# Editing a minibinder against a DUF1508 domain-containing protein

Our target is a DUF1508 domain-containing protein from Methylobacteriaceae.

Here is the target sequence: MTDPAIHPYSLEILPPKKEGGSFQWAIRKNGKLAQRSDRDLRTEAKARENGMAQIDKLLSGVGER

And here is the starting minibinder: SSPREEMLDAKVDRLFREMFAEMYALMQRYPGKKGRKEFVRRTNAVANKYRRKYKAIGASEEALRSLEEMRKLFIRLHERLQ

Backbone model:
Amino acid sequence: MTDPAIHPYSLEILPPKKEGGSFQWAIRKNGKLAQRSDRDLRTEAKARENGMAQIDKLLSGVGER
Amino acid sequence: SSPREEMLDAKVDRLFREMFAEMYALMQRYPGKKGRKEFVRRTNAVANKYRRKYKAIGASEEALRSLEEMRKLFIRLHERLQ
Repeated sequence: MTDPAIHPYSLEILPPKKEGGSFQWAIRKNGKLAQRSDRDLRTEAKARENGMAQIDKLLSGVGER
Repeated sequence: SSPREEMLDAKVDRLFREMFAEMYALMQRYPGKKGRKEFVRRTNAVANKYRRKYKAIGASEEALRSLEEMRKLFIRLHERLQ
């Protein structure tokens, strides 16, 4: 899976473990897990949108802690 | 959900991934303050292209809002990476 990277962060989309399940995401900072989604997303597009929005917040300093 | 709704969702997901890849490539091609004007112009054009594709397949209003949020996000991300 090719994950987009906006240094120092990367976004990994976690597909559902079973058919029909929800998508999730994980954000890594410098390769280390920093955050995981706090909700289940119905589609890959929604998970990607939600995860990138979180990276945007992290880059601004809003989403840290 | 119905098979038809699942097919639509898959088509929207595919279009979103394609649009995302195009906008990401623009960020790499037009970096910094020097690239800002061209980046914004081309990102808006990509968004317009995919908005037309979304409408052509009957994508929901929610999907169209998601597309618009992604366009705004890339514009903000470009600024933050200056």

Every structure and outcome you will meet is a computed prediction, untested by experiment.

1. We begin with F to I at position 20, in the binder's first helix. Each mutant is compared with its parent, the best design so far, which for now is the starting design. That design has no reliable placement on the target, so we cannot say what F20 touches. Following this edit, the target is predicted to be bound worse than by the parent. The mutant cannot be placed either, which leaves the loss unexplained, and we keep F20.

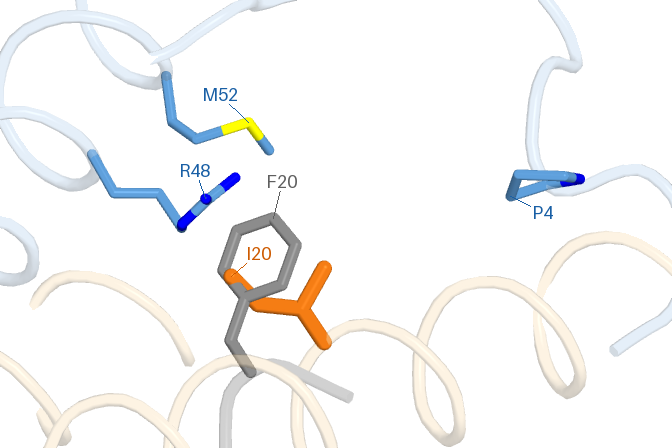
F to I at position 20 is shown with target P4, R48 and M52, with the old side chain gray, the new one orange and target residues blue. The close-ups each come from a single predicted structure, whose polar contacts are dashed; a bond that most other predictions lack is treated as absent in the text.

2. Next comes R to E at position 80, in the binder's third helix, where the arginine's partners are uncertain. The variant is modelled to engage the target less strongly than the parent does. Its placement is also unresolved. Reversing the charge could hurt if this position faces acidic residues, but that is only an inference. R80 stays.

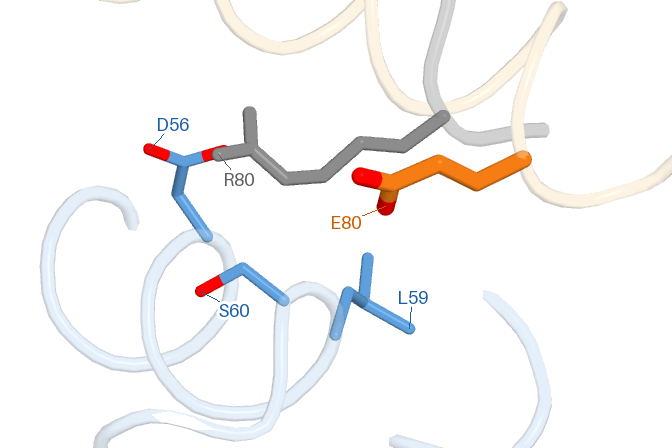
R to E at position 80 is shown with target D56, L59 and S60.

3. This mutant pairs F to Y at position 16, in the first helix, with M to R at position 70, in the third. We have no dependable contacts for either old residue. Introducing both into the binder decreases its predicted affinity, and no clear binding mode emerges. Each edit adds polarity to a nonpolar position, but we cannot tell which is responsible, and neither is kept.

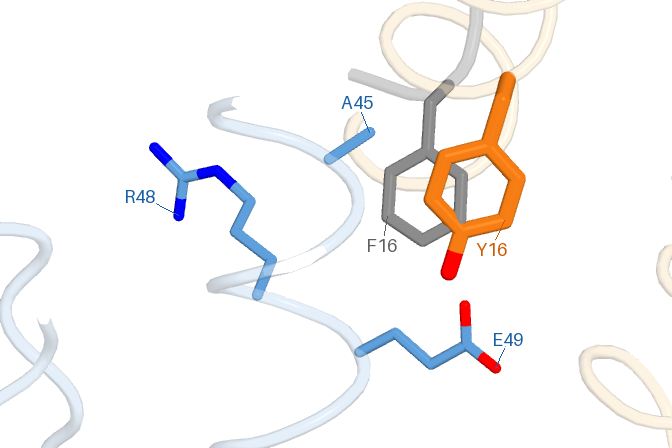
F to Y at position 16 is shown with target A45, R48 and E49.

4. Now take F to E at position 16 alone, with the ring's surroundings still unknown. With glutamate introduced, the computed affinity falls. The new side chain cannot be located against the target with any certainty. Perhaps this position needs a hydrophobic surface, which a carboxylate does not offer. We keep F16.

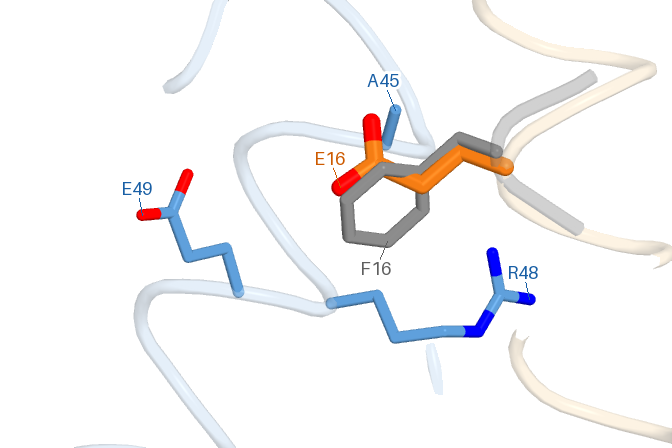
F to E at position 16 is shown with target A45, R48 and E49.

5. In the third helix we have S to N at position 66, which replaces a small hydroxyl, its partners undetermined, with a larger amide. After this edit, we expect the target to be bound worse than by the parent. Both side chains can form hydrogen bonds, so size or geometry may matter, though there is no trustworthy complex to check. S66 remains.

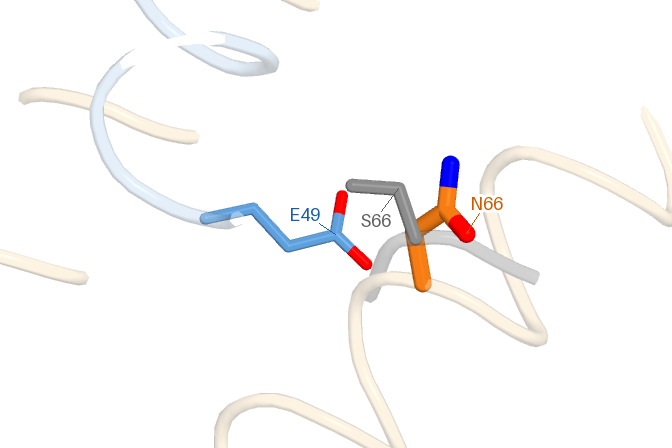
S to N at position 66 is shown with target E49.

6. Here D to E at position 9, in the first helix, comes with L to Y at position 73, in the third. Neither old residue has contacts we can rely on. The double mutant is predicted to engage the target less strongly than the parent does. Both side chains grow, but with the placement still uncertain and the edits made together, the cause stays open. Both are dropped.

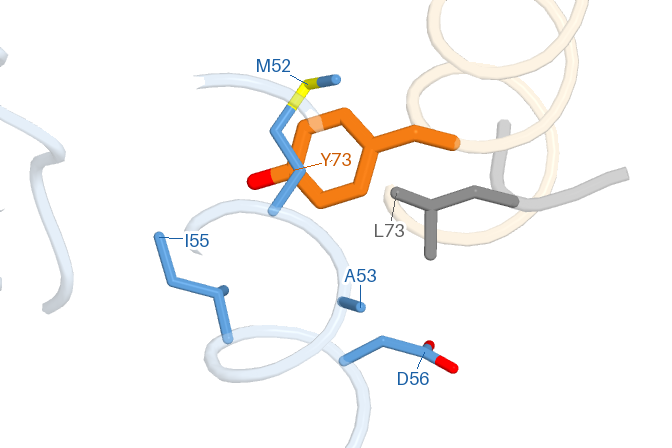
L to Y at position 73 is shown with target M52, A53, I55 and D56.

7. Another pair combines Y to M at position 24, in the first helix, with L to I at position 77, in the third. Again, the old contacts are unknown. Introducing these edits greatly increases the binder's predicted affinity, and the complex now has a well-defined arrangement. Binder M24 rests against P4 and I6 in a target loop, while binder I77 meets that same I6 along with D56 and L59 on the target's helix. A flexible methionine and a branched isoleucine plausibly fit this largely nonpolar patch, although we cannot divide the credit. This mutant becomes the parent.

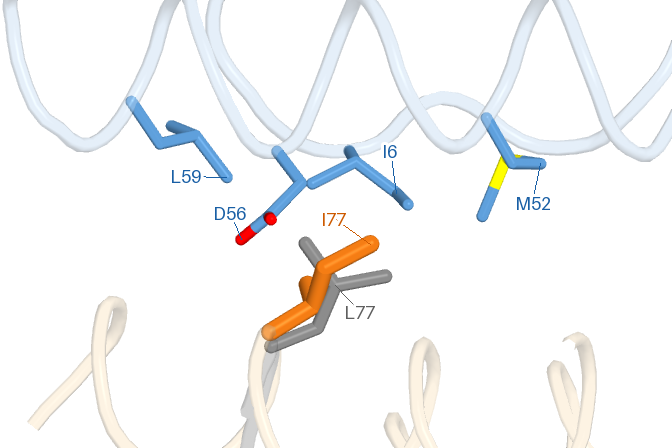
L to I at position 77 is shown with target I6, M52, D56 and L59.

8. We turn to F to S at position 20. In the new parent, this first-helix ring lies against target D3, R48 and M52. The variant is modelled to engage the target more strongly than the parent does. Serine only grazes target R48, but elsewhere binder F16 gains contact with target E49, and binder M70 with target R48. Removing bulk may let those neighbors settle closer. Isoleucine, which fares worse in mutant 1, is still bulky, though its parent differs. We carry S20 forward.

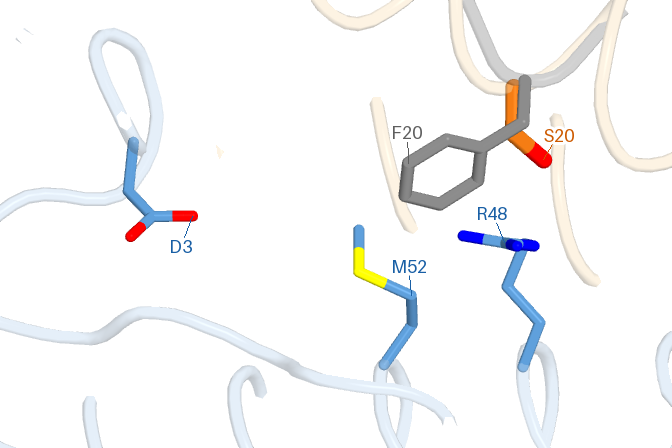
F to S at position 20 is shown with target D3, R48 and M52.

9. Further along the first helix is M to R at position 27, where methionine makes no lasting contact with the target. With arginine introduced, the predicted affinity falls sharply. R27 reaches target I6, while binder F16 loses its contact with target E49. A long, charged side chain beside a hydrophobic residue may shift the helix, so that the added contact costs more than it brings. M27 stays.

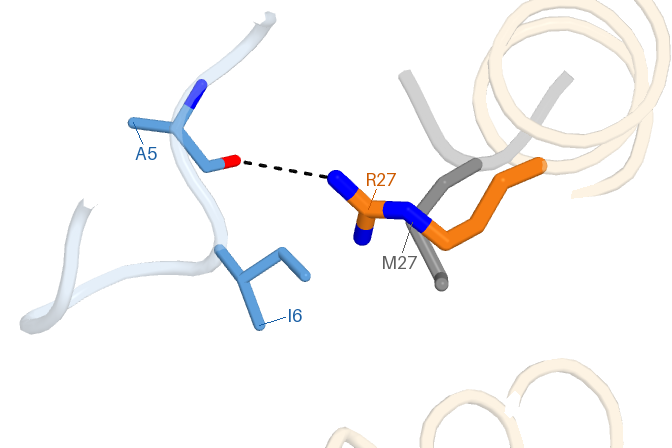
M to R at position 27 is shown with target A5 and I6.

10. Consider R to K at position 80. This third-helix arginine forms a salt bridge with target D56, hydrogen-bonds to its backbone, and lies along target D56, L59 and S60. Following the edit, the target is expected to be bound about as well as by the parent. Lysine preserves the salt bridge, the backbone bond and the packing against L59, and it hydrogen-bonds to S60. Together with the glutamate result, this suggests that a long, positive side chain is what counts. With no clear gain, we keep R80.

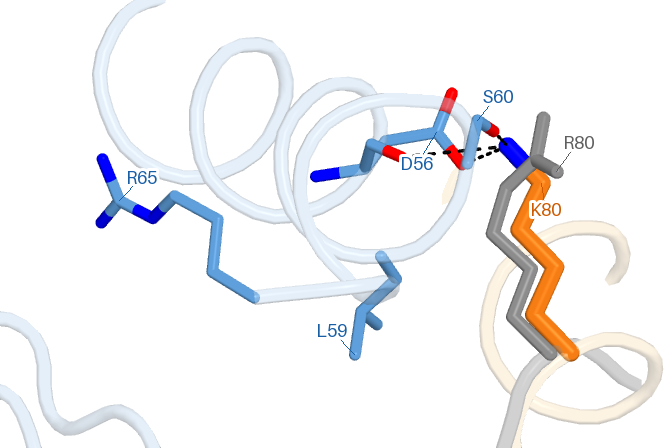
R to K at position 80 is shown with target D56, L59, S60 and R65.

11. The same exchange in the first helix is R to K at position 17, where arginine makes a salt bridge with target E44. This variant is predicted to engage the target less strongly than the parent does. Lysine merely brushes target M1, E44 and R48, and the bridge is gone. Here charge alone seems insufficient, perhaps because the pairing needs arginine's longer reach and broad guanidinium group. R17 is retained.

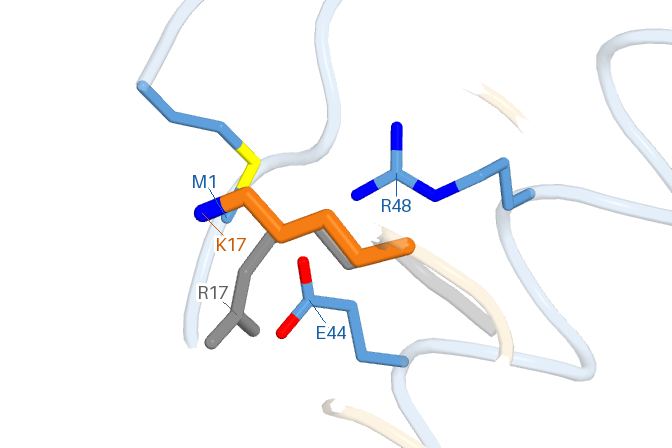
R to K at position 17 is shown with target M1, E44 and R48.

12. Next is M to D at position 70, in the third helix. The methionine nestles against target R48, E49 and M52. Introducing aspartate greatly decreases the computed affinity, and the binder no longer has a definite place on the target. The likely trouble is lost nonpolar packing, along with a negative charge close to target E49. Mutant 3 also puts a charge here and fares worse, though it carries another edit. We keep M70.

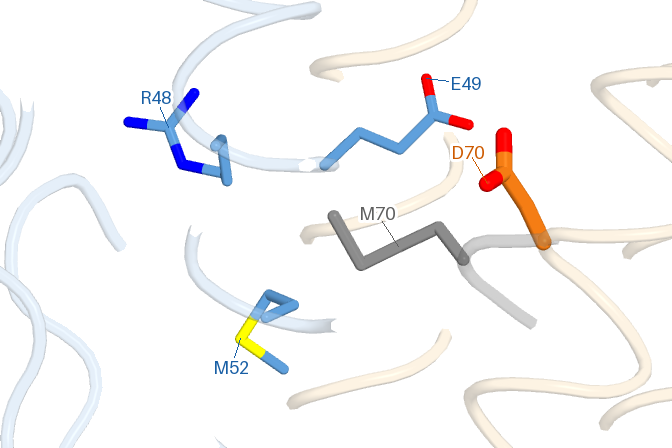
M to D at position 70 is shown with target R48, E49 and M52.

13. Back in the first helix, we have D to T at position 13. Aspartate sits against target T43 and E44 and hydrogen-bonds to the backbone of E44 and A45, despite the like charge on E44. With threonine introduced, the modelled affinity falls steeply. T13 still touches E44, but the backbone bonds vanish. Binder D9 also loses its packing against target T43, and binder F16 against target E49. Backbone NH groups at the start of a helix are good partners for a carboxylate, so D13 probably anchors this end of the interface. It stays.

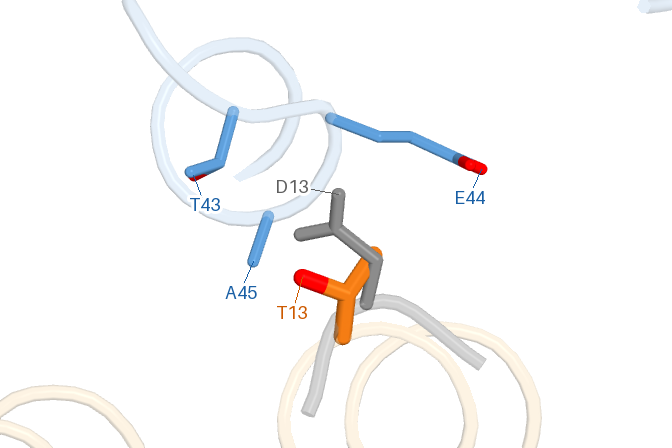
D to T at position 13 is shown with target T43, E44 and A45.

14. Now comes E to Y at position 69, where the third-helix glutamate makes only glancing contact with target E49. After this edit, the target is predicted to be bound about as well as by the parent. Tyrosine does lie against target E49 and A53, but covering that extra surface apparently brings little net benefit. The parent is unchanged.

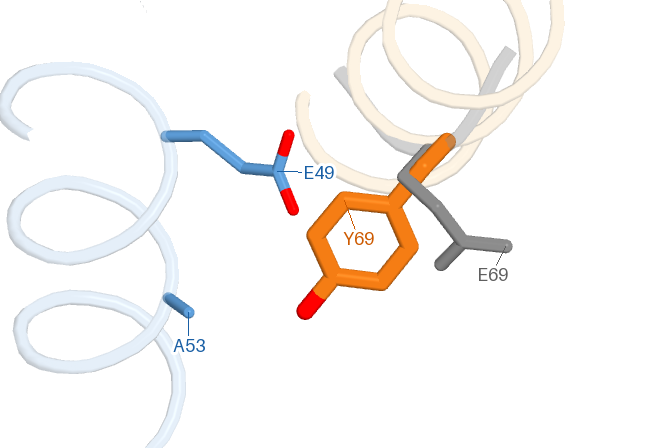
E to Y at position 69 is shown with target E49 and A53.

15. One helical turn along is L to V at position 73. Leucine spans target M52, A53 and D56. The valine variant is modelled to engage the target about as strongly as the parent does. The shorter side chain retains only M52, which suggests that this hydrophobic contact may be enough here. We continue with L73.

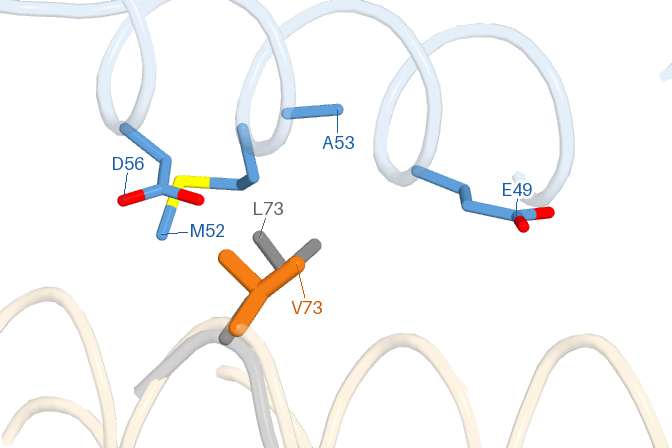
L to V at position 73 is shown with target E49, M52, A53 and D56.

16. Still in the third helix, take R to Y at position 76, whose arginine forms a salt bridge with target D56. Introducing tyrosine decreases the predicted affinity by a large margin. The mutant has no reliable placement, so we cannot name new contacts. A neutral ring cannot replace the charge pairing, which is a likely cause, though its shape may also fit poorly. R76 remains.

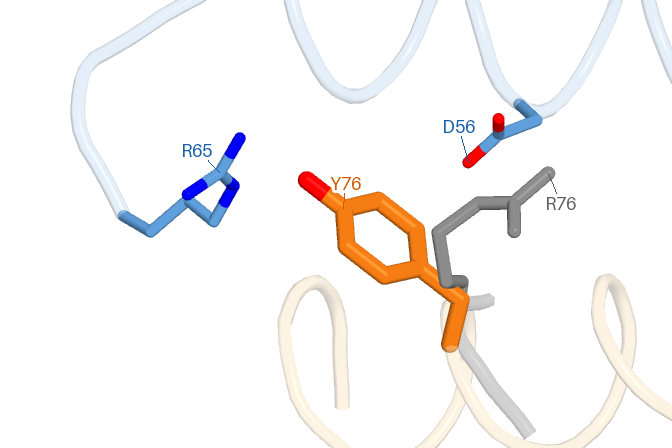
R to Y at position 76 is shown with target D56 and R65, with the mutant laid onto the parent's pose.

17. We return to the binder glutamate that skims target E49, this time with E to N at position 69. With asparagine introduced, the computed affinity rises. N69 forms a hydrogen bond to E49, so an acid facing an acid gives way to a neutral donor. Since tyrosine also removes the charge and brings no clear gain, the well-placed hydrogen bond is the likelier explanation. This mutant becomes the parent.

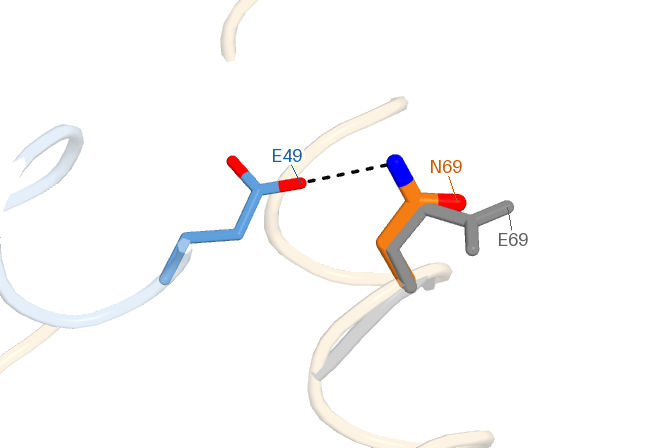
E to N at position 69 is shown with target E49.

18. In the first helix we now have F to M at position 16. The ring rests on target A45, R48 and E49. Following the edit, we expect the target to be bound about as well as by the parent. Methionine keeps only the A45 contact. Given the loss with glutamate in the starting design, nonpolar character may matter more here than the ring itself. We stay with F16.

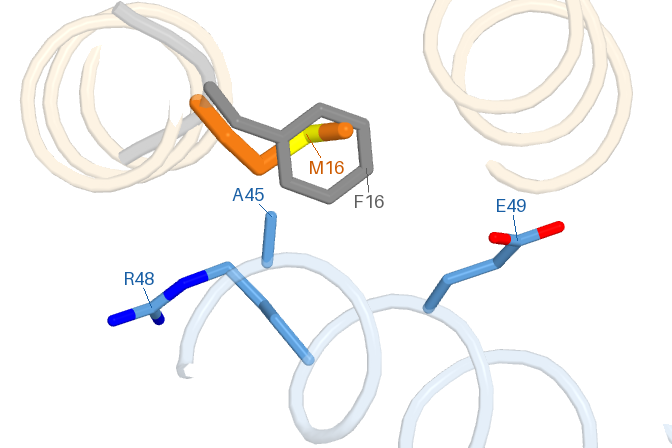
F to M at position 16 is shown with target A45, R48 and E49.

19. This mutant joins R to M at position 76 with I to E at position 77, both in the third helix. R76 leans on target D56 and forms a salt bridge with it, while I77 contacts target I6, D56 and L59. The variant is predicted to engage the target far less strongly than the parent does, and its placement becomes uncertain. It removes a positive partner for D56 and puts an acid into a largely nonpolar spot beside that residue. Either could hurt, and neither edit is kept.

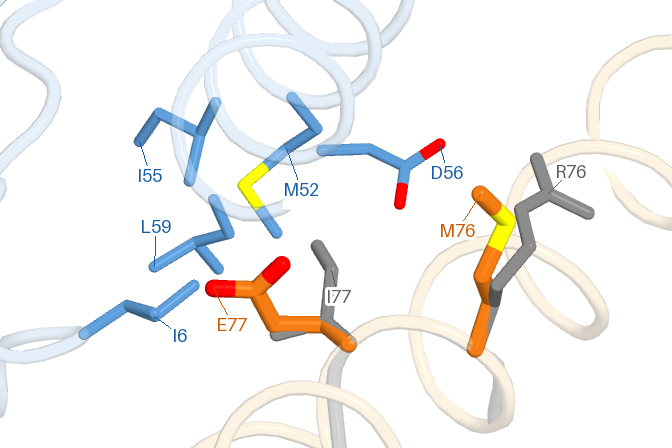
R to M at position 76 and I to E at position 77 are shown with target I6, M52, I55, D56 and L59, with the mutant laid onto the parent's pose.

The best design overall is therefore mutant 17, which is predicted to bind far better than the start and has a well-defined modelled interface. It carries F to S at position 20, Y to M at position 24, E to N at position 69 and L to I at position 77.

Here is its sequence: SSPREEMLDAKVDRLFREMSAEMMALMQRYPGKKGRKEFVRRTNAVANKYRRKYKAIGASEEALRSLENMRKLFIRIHERLQ

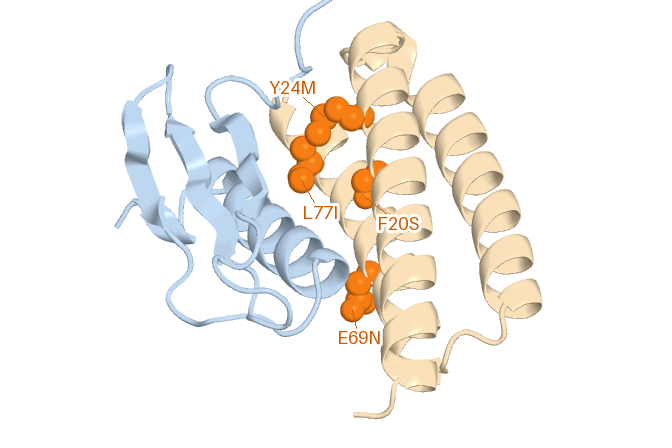
The whole final complex is shown with the target pale blue, the binder pale orange and the side chains that differ from the start as orange spheres.

So what does this target want from a binder? The predictions favor nonpolar side chains along its helix, with binder F16, M70, L73 and F74 covering the stretch from target A45 to D56. Methionine at 16 and valine at 73 are each tolerated. Binder M24, I77 and L81 extend that surface over target P4, I6 and L59, though the edits at 24 and 77 are supported only as a pair.

Around this core, the predictions favor closely matched polar groups. These are aspartate at 13 for the backbone at the start of the target's helix, arginine at 17 for target E44, and serine at 66 and asparagine at 69 for target E49. Target D56 is best served by positive partners, arginine at 76 and either arginine or lysine at 80. In the final model, binder D9 and E62 also form salt bridges with target R42 and K46, respectively, and binder Q28 hydrogen-bonds to the backbone of target A5, although no mutant isolates their contributions.

Finally, the predictions favor keeping binder position 20 small, and they argue against arginine at 27, acids at 16, 70 or 80, and giving up the polar contacts at 13, 17 or 76.